How does an antibody grip a surface made mostly of charged and polar side chains? This site on the DNA-binding protein HRm of Rhizobium meliloti spans helices, a glycine-containing loop and strands. Its polar groups already interact well with water, so a binder must compensate for any water it displaces.

The target sequence: MNKNELVAAVADKAGLSKADASSAVDAVFETIQGELKNGGDIRLVGFGNFSVSRREASKGRNPSTGAEVDIPARNVPKFTAGKGLKDAVN

The starting antibody Fv: VH: QVQLVQSGAEVKKPGASVKVSCKASGYTFTRHAINWMRQAPGQGLEWMGWIQVRKGWPTYADKFQGRVTFTLDTSISTAYMELSRLRSDDTAVYYCARENPVFTYALDYWGQGTLVTVSS VL: DVVMTQSPLSLPVTLGQPASISCRSSQSLVTFTGKNLLHWYLQKPGQSPQLLIYLASKRDSGVPDRFSGSGSGTDFTLKISRVEAEDVGVYYCMQVLQVPYTFGQGTKLEIK

Modelled complex:
């Protein structure tokens, strides 16, 4: 199932037009992305948690030259499934 | 009324460091990221990076990686930018700007700018 | 890096006449939700930049309706339907799709 099929399924299930369902689906993911960018979480009880963590700066090696390189710290988005979602797929 | 007030102009010699402050008021400081830009005399705007204020996590443009540090003092709603090993081509007006917390990432409010002059 | 190219770089305009500024990106600025992460700023003489247009086409609060933005993907346009004296300054487009965020070179609008 791709995004267009997801939108169509949401429209059908919620009794919405495709345009309204598309806007609602887009708004959900935009809101999640914005909250994560600001360092917040989205906790959907029974479903899962969207969060962001920080991977520390480190050292690596350029495989072509063997030279040491700095790997800057970076932010990593994560989703952790909750019990309800885990149970539903088993 | 959202306001970002920056520290005053500075004159530095090559090899020194400068620390520019940006004091925020009129909004919840931890709910908006702060971006840093600079503008050399007669030139365009250049993005230096941003800091996510809620967790204090900076991201630097590659050009400045290793020379720039973004920090916060949330108790006084203030962001800082420190640039080290200054060169004459670091002469610029430095700006802080508040990022819209919604998906847009627009820089909706800017500080007044801080002129940093690097000369021998 | 995403390169932002503005034209013209200098724009002399007669008061009361329309103005148009082009901004082109080296990559599409469209997000997975179909929005364009492209913003327009005005820097009036001696002032900080101020937000005019966000998401290619939406006016910021308090921006007069003579300003409009359009375009999608890689080609964007800022229009002023009737230039006023207070519109003088340098106009910048900015992309925020990917790090590093980048600005166009600026378009200096002047009354001739």
């Amino acid at each position: 199932m791709n995004k267009n099929e997801l939108v169509a399924a949401v429209a059908d299930k919620a009794g919405l037009s495709k345009a309204d369902a598309s806007s609602a689906v887009d708004a959900v993911f935009e809101t999640i992305q914005g909250e994560l960018k600001n360092g917040g979480d989205i906790r959907l009880v029974g479903f899962g948690n969207f969060s962001v963590s920080r991977r520390e700066a480190s050292k690596g090696r350029n495989p072509s030259t063997g030279a040491e390189v700095d790997i800057p710290a970076r932010n990593v988005p994560k989703f952790t499934a909750g019990k309800g979602l885990k149970d539903a797929v088993n | 009324q959202v306001q970002l007030v920056q520290s005053g102009a500075e004159v530095k010699k090559p090899g020194a460091s400068v620390k520019v402050s940006c004091k925020a008021s009129g909004y919840t400081f931890t709910r908006h990221a702060i971006n840093w830009m600079r503008q050399a005399p007669g030139q365009g705007l250049e993005w230096m990076g941003w800091i996510q204020v809620r967790k204090g996590w900076p991201t630097y443009a590659d050009k400045f990686q290793g020379r720039v540090t973004f920090t916060l003092d949330t108790s006084i709603s203030t962001a800082y930018m420190e640039l080290s090993r200054l060169r004459s081509d670091d002469t610029a007006v430095y700006y802080c700007a508040r990022e819209n917390p919604v998906f847009t990432y627009a820089l909706d409010y800017w500080g007044q700018g801080t002129l940093v002059t690097v000369s021998s | 890096d995403v390169v932002m190219t503005q034209s013209p770089l200098s724009l002399p305009v007669t008061l009361g006449q329309p103005a148009s500024i082009s901004c082109r990106s080296s990559q599409s600025l469209v997000t997975f939700t179909g929005k364009n992460l492209l913003h327009w700023y005005l820097q009036k003489p001696g002032q900080s930049p101020q937000l005019l247009i966000y998401l290619a086409s939406k006016r910021d609060s308090g921006v007069p309706d003579r300003f409009s933005g359009s375009g999608s993907g890689t080609d964007f346009t800022l229009k002023i339907s009737r230039v006023e004296a207070e519109d003088v300054g340098v106009y910048y487009c900015m992309q925020v799709l990917q790090v590093p965020y980048t600005f166009g070179q600026g378009t200096k609008l002047e009354i001739k």

All complexes here are computer models, and the binding outcomes are predictions drawn from them, with nothing measured. Numbering runs sequentially along each chain. Binder residues are marked heavy or light; all others belong to the target.

## Heavy F103Y, light T31S

Heavy Phe103 rests against target Glu30 and Gln33, while light Thr31 has no lasting contact. Is the mutant with heavy F103Y and light T31S a weaker or stronger partner? Weaker, the prediction says. Neither new residue holds the target. Perhaps the added hydroxyl displaces the ring, but either substitution could be responsible.

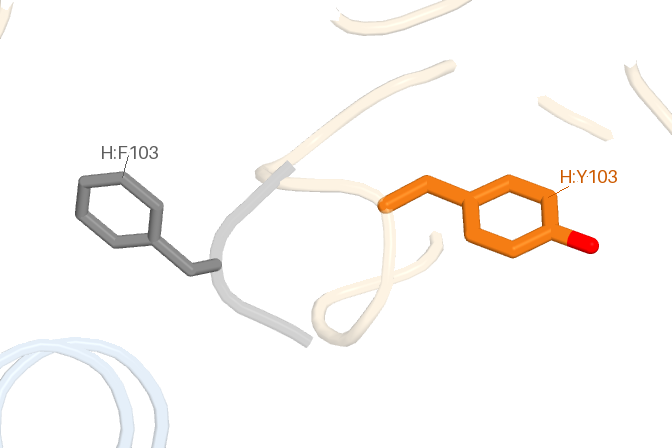
Heavy F103Y, with the old binder overlaid on the new pose, has the old side chain gray and the new orange; target residues, blue in close-ups, are too distant to appear. The close-ups each come from a single predicted structure, whose polar contacts are dashed; some don't hold up in repeat predictions, and the text doesn't count them.

## Heavy W57I, P58D, F103N

Heavy Trp57 covers target Val52, Ser53 and Arg54, the heavy Pro58 backbone hydrogen-bonds to that arginine, and heavy Phe103 meets Glu30 and Gln33. Does this trio improve binding, or is it a liability? It is a large predicted liability. Heavy Ile57 touches target Val52 and Asn75, heavy Asp58 pairs with target Arg54, and heavy Asn103 bonds to the Glu30 backbone. These polar contacts may be poor compensation for the missing aromatic surfaces.

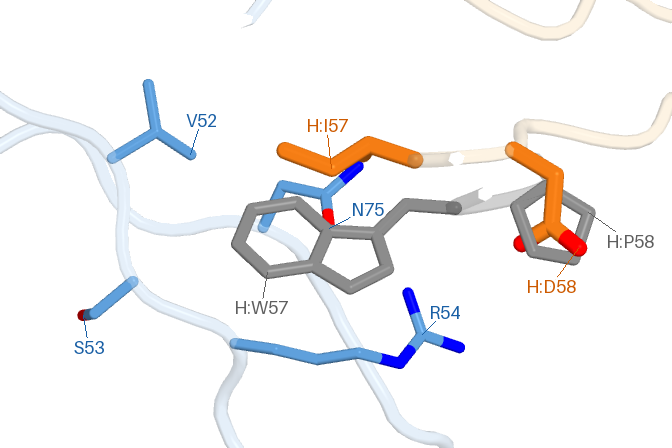
Heavy W57I and P58D with target Val52, Ser53, Arg54 and Asn75.

## Heavy A33L, R54K, P101A

Heavy Ala33 grazes Asn38, and heavy Pro101 grazes Gly34 and Asn38. Heavy Arg54 salt-bridges to Glu35 and covers Gly39 and Gly40. Do these substitutions strengthen binding? Yes, predicted binding strengthens, and this mutant becomes the parent sequence. Heavy Leu33 presses against Lys37 and Asn38, heavy Ala101 meets Lys37, and heavy Lys54 keeps only the glycines. Light Tyr101 also gains a hydrogen bond to Lys37. Enclosing that lysine plausibly outweighs the contacts lost, including those of heavy Phe103.

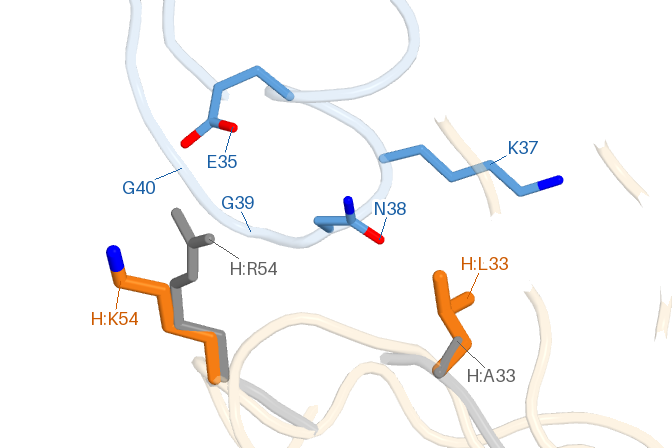
Heavy R54K and A33L with target Glu35, Lys37, Asn38, Gly39 and Gly40.

## Light F32D

Light Phe32 lies against Lys3 and Phe29, its backbone hydrogen-bonded to Lys3. If we make F32D, do we lose affinity? Yes, predicted affinity falls. The aspartate only brushes Lys3, despite their opposite charges. Ring packing seems worth more here than a potential ion pair.

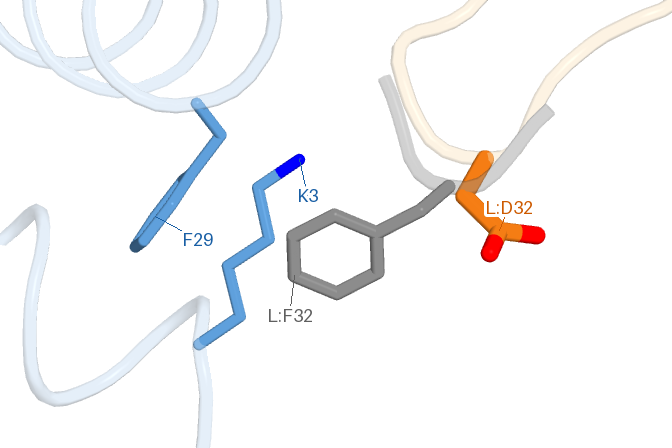
Light F32D with target Lys3 and Phe29.

## Heavy E99Y, A101T, light T33N

Heavy Glu99 salt-bridges to Lys37, which heavy Ala101 also touches. Light Thr33 meets Asp26 and hydrogen-bonds to Glu30. Might this mutant bind more poorly? Yes, poorer binding is expected. Heavy Tyr99 leans on Lys37, heavy Thr101 on Gly34, and light Asn33 bonds to Lys3, Glu30 and the Asp26 backbone. The lost salt bridge is a plausible cost, though it is not tested alone.

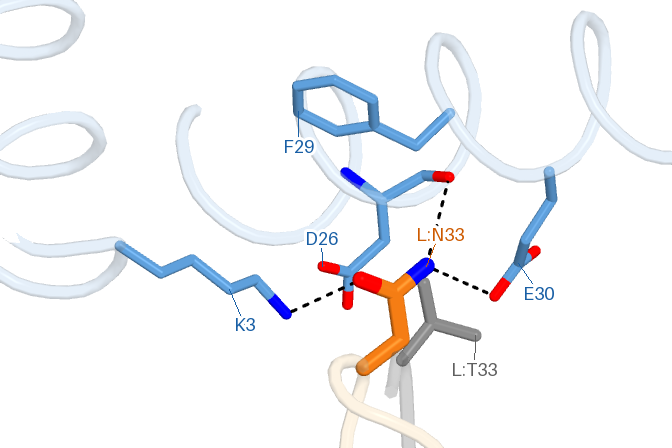
Light T33N with target Lys3, Asp26, Phe29 and Glu30.

## Heavy R31N, A101H

Heavy Arg31 pairs with Glu35 and bonds through its backbone to Asn38; heavy Ala101 touches Lys37. Is this mutant a weaker or stronger partner? Apparently neither, as modelled. Heavy Asn31 keeps the backbone bond, heavy His101 meets Asn38, and heavy Lys54 takes over Glu35, so the exchanges probably balance.

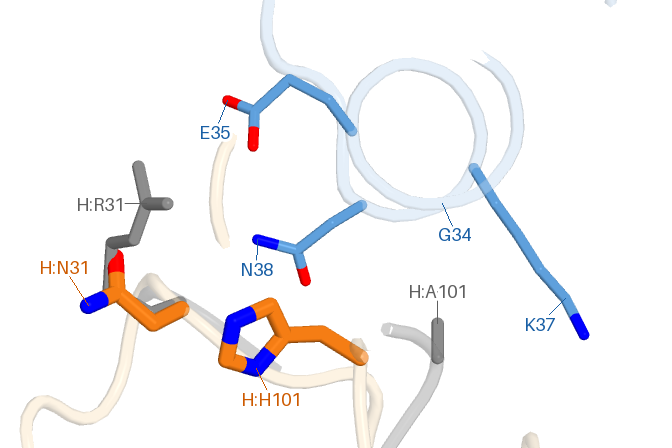
Heavy A101H and R31N with target Gly34, Glu35, Lys37 and Asn38.

## Heavy T59S, light T33N

Heavy Thr59 scarcely reaches Asn75, while light Thr33 fits against Asp26 and Glu30, bonding to the latter. Does this pair improve binding, or is it a liability? It is a predicted liability. Heavy Ser59 makes no lasting contact, and light Asn33 again adds hydrogen bonds. The contacts do not explain the decline, but light T33N now appears in two unfavorable mutants.

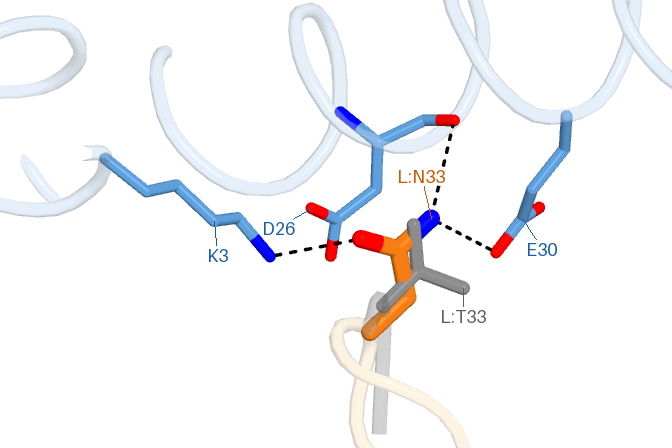
Light T33N with target Lys3, Asp26 and Glu30.

## Heavy Q52V

Heavy Gln52 bonds to the Lys37 backbone and touches Asn38 and Gly39. Does Q52V strengthen binding? Yes, slightly, in the prediction, and it joins the parent sequence. Valine simply rests on Asn38. A compact nonpolar group may cost less to bury than a flexible amide, even one that makes a hydrogen bond.

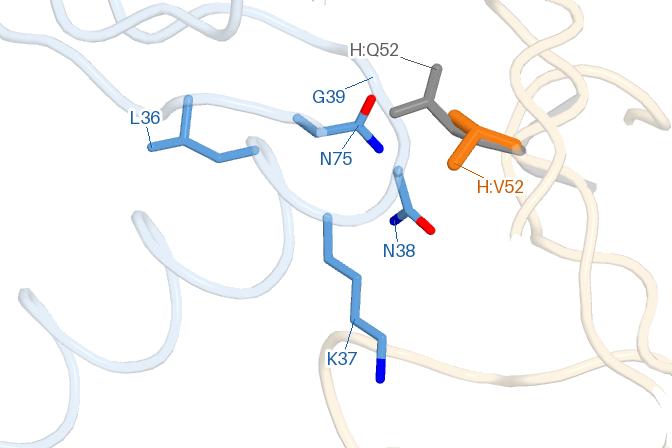
Heavy Q52V with target Leu36, Lys37, Asn38, Gly39 and Asn75.

## Heavy H32Q, K54E, light F32Y

Heavy His32 grazes Asn38, heavy Lys54 covers Gly39 and Gly40, and light Phe32 engages Lys3 and Phe29. If we make these substitutions, do we lose affinity? No, predicted affinity is kept, though a tie leaves the parent sequence unchanged. Heavy Gln32 still grazes Asn38, and heavy Glu54 retains Gly39. Light Tyr32 keeps both contacts and bonds to Gln33, suggesting that either aromatic ring can serve.

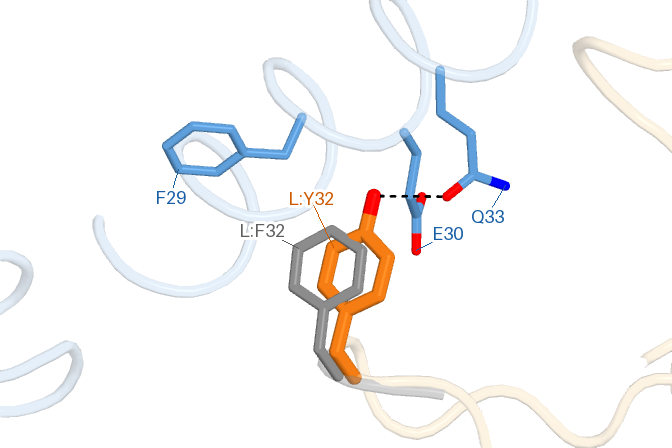
Light F32Y with target Phe29, Glu30 and Gln33.

## Heavy H32Y, V102S, F103L

Heavy His32 brushes Asn38, heavy Val102 sits on Gly34, and heavy Phe103 now lacks a steady partner. Might this mutant bind more poorly? No; similar binding is expected. None of the new residues engages firmly, but heavy Ala101 shifts from Lys37 to Gly34 and heavy Tyr105 bonds to Gln33, possibly making up for the valine.

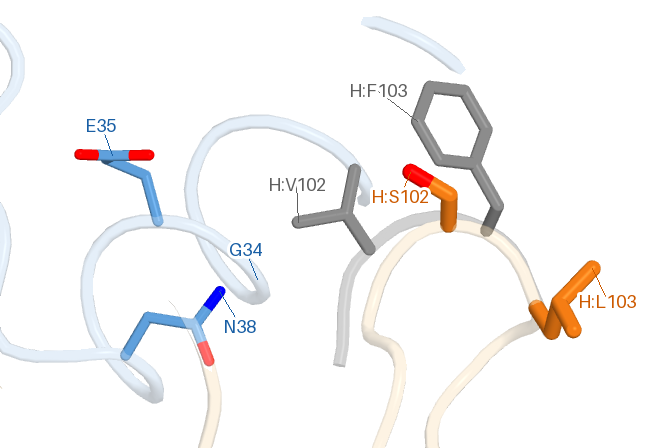
Heavy V102S and F103L with target Gly34, Glu35 and Asn38.

## Heavy H32Y, K54R, V102S

Heavy His32 skims Asn38, heavy Lys54 meets Gly39 and Gly40, and heavy Val102 meets Gly34. Is this mutant a weaker or stronger partner? Neither, by prediction. Heavy Tyr32 and Ser102 offer little contact, while heavy Arg54 trades the glycines for a salt bridge to Glu35, seemingly without net benefit.

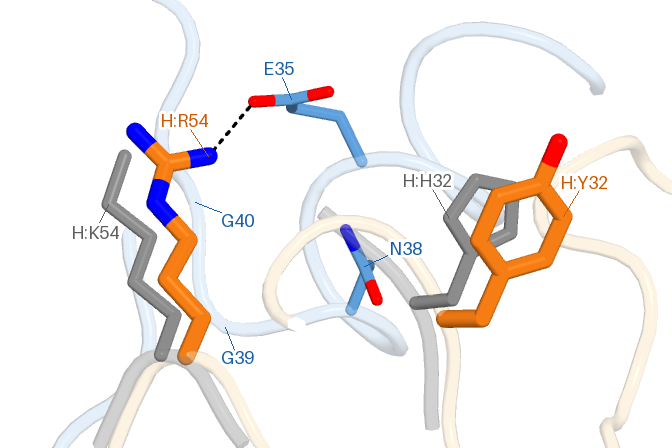
Heavy K54R and H32Y with target Glu35, Asn38, Gly39 and Gly40.

## Heavy W57E, P58W

Heavy Trp57 spans target Val52, Ser53, Arg54 and Asn75, beside the backbone bond from heavy Pro58 to that arginine. Does this pair improve binding, or is it a liability? It is a computed liability. Heavy Trp58 preserves the bond, but heavy Glu57 touches only target Arg54. The strands probably need the broad ring where it was.

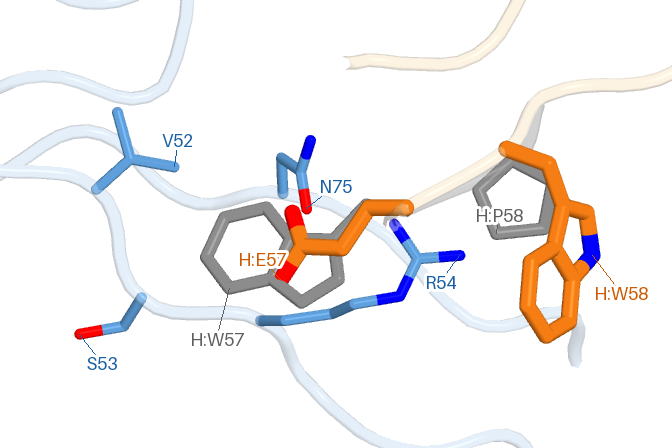
Heavy W57E and P58W with target Val52, Ser53, Arg54 and Asn75.

## Light K35N

Light Lys35 lies against Glu30 in a salt bridge. Does K35N strengthen binding? No, predicted binding stays about the same. Asparagine hydrogen-bonds to the same glutamate, so a neutral donor appears sufficient.

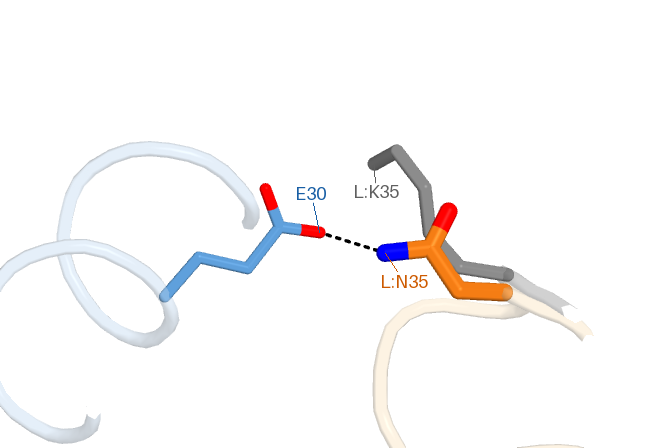
Light K35N with target Glu30.

## Heavy L33N, A101V, V102K

Heavy Leu33 contacts Lys37 and Asn38, heavy Ala101 contacts Lys37, and heavy Val102 contacts Gly34. If we replace all three, do we lose affinity? No, modelled affinity holds. Heavy Asn33 bonds to the Lys37 backbone, heavy Val101 covers Gly34 and Asn38, and heavy Lys102 finds no stable partner. New hydrogen bonds may offset lost packing.

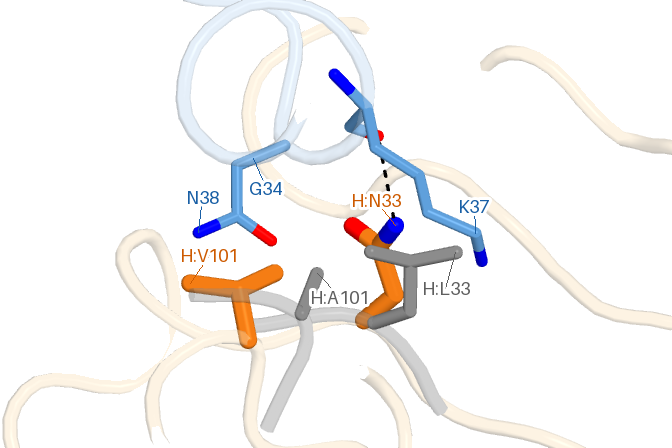
Heavy A101V and L33N with target Gly34, Lys37 and Asn38.

## Heavy E99I, A101Y, light Y101Q

All three original residues meet Lys37: heavy Glu99 by salt bridge, heavy Ala101 by packing, light Tyr101 by hydrogen bond. Might this mutant bind more poorly? Yes, slightly poorer binding is expected. Heavy Ile99 hardly reaches the lysine, and light Gln101 lets go. Heavy Tyr101 bonds to Glu35, and its loop offers backbone bonds to Lys37, which may soften the loss.

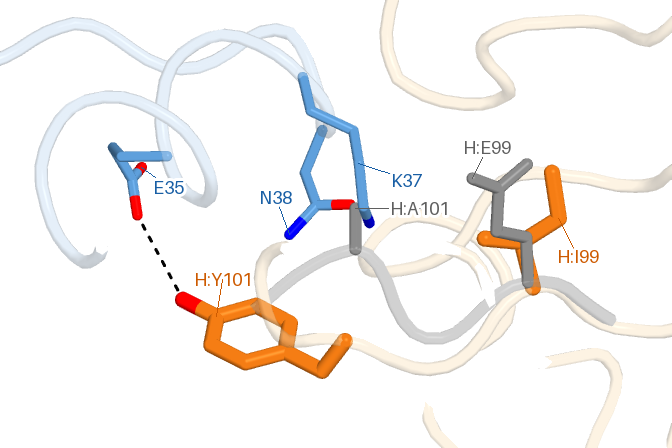
Heavy A101Y and E99I with target Glu35, Lys37 and Asn38, the old binder overlaid on the new pose.

## Heavy V52Q, K54R

Heavy Val52 rests on Asn38, and heavy Lys54 on Gly39 and Gly40. Is this mutant a weaker or stronger partner? Weaker, the models suggest. Heavy Gln52 adds contact with Gly39 and heavy Arg54 pairs with Glu35, so the contacts alone do not explain it. Given the earlier result for heavy Q52V, the cost of burying glutamine may contribute.

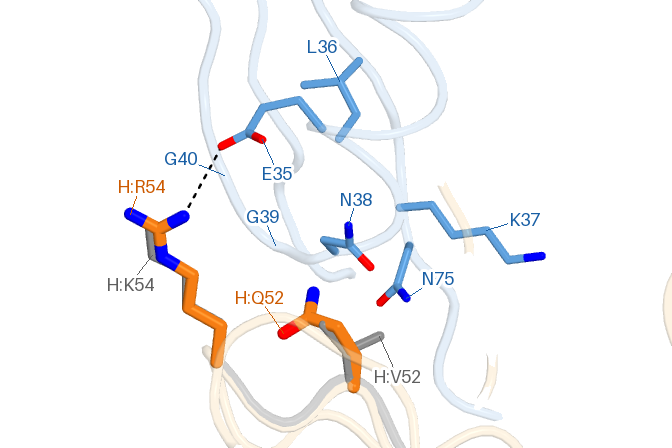
Heavy K54R and V52Q with target Glu35 through Gly40 and Asn75.

## Heavy V102S, T104L

Heavy Val102 touches Gly34, while heavy Thr104 has no regular partner. Does this pair improve binding, or is it a liability? It slightly improves predicted binding, and both substitutions enter the parent sequence. Heavy Ser102 releases Gly34, heavy Ala101 moves onto it, heavy Tyr105 bonds to Gln33, and heavy Leu104 settles against Glu30. Since heavy V102S appeared in neutral mutants, leucine packing is the likelier contributor, though it is not isolated.

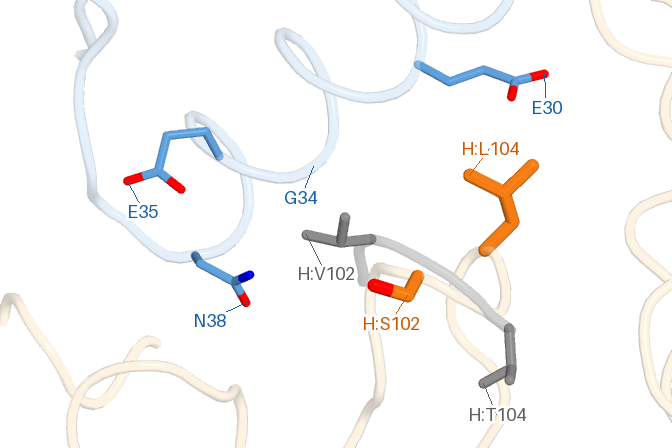
Heavy V102S and T104L with target Glu30, Gly34, Glu35 and Asn38.

## Heavy K54S

Heavy Lys54 lies across Gly39 and Gly40. Does K54S strengthen binding? No, computed binding is about the same, and lysine stays. Serine bonds to the Asn38 backbone instead, apparently an even trade at a tolerant position.

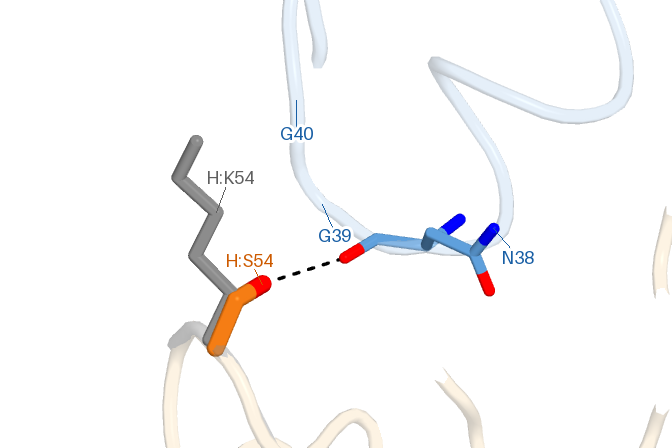
Heavy K54S with target Asn38, Gly39 and Gly40.

## What this target wants

The best design carries heavy A33L, Q52V, R54K, P101A, V102S and T104L. It is predicted to bind far better than the start, with a confidently modelled interface.

Its sequence: VH: QVQLVQSGAEVKKPGASVKVSCKASGYTFTRHLINWMRQAPGQGLEWMGWIVVKKGWPTYADKFQGRVTFTLDTSISTAYMELSRLRSDDTAVYYCARENASFLYALDYWGQGTLVTVSS VL: DVVMTQSPLSLPVTLGQPASISCRSSQSLVTFTGKNLLHWYLQKPGQSPQLLIYLASKRDSGVPDRFSGSGSGTDFTLKISRVEAEDVGVYYCMQVLQVPYTFGQGTKLEIK

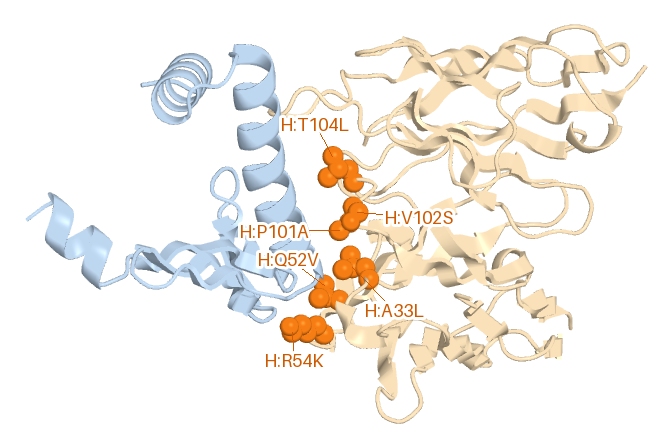
The whole final complex, with the target pale blue, the binder pale orange and side chains that differ from the start as orange spheres.

The predictions favor surrounding target Lys37 with nonpolar surface from heavy Leu33, Trp50 and Tyr105, and with polar partners in heavy Glu99 and light Tyr101. They favor a broad ring at heavy 57 over the strands, and phenylalanine or tyrosine at light 32 against Phe29. Valine suits heavy 52 beside Asn38. Around Glu30, they support threonine at light 33, a hydrogen-bond donor at light 35 and probably leucine at heavy 104. Heavy 32, 54, 101 and 102 tolerate variety.

They disfavor aspartate at light 32 and, on evidence from combined substitutions, asparagine at light 33 or the removal of heavy Trp57 or Glu99. Polar as this site is, an extra hydrogen bond or salt bridge does not reliably raise predicted affinity.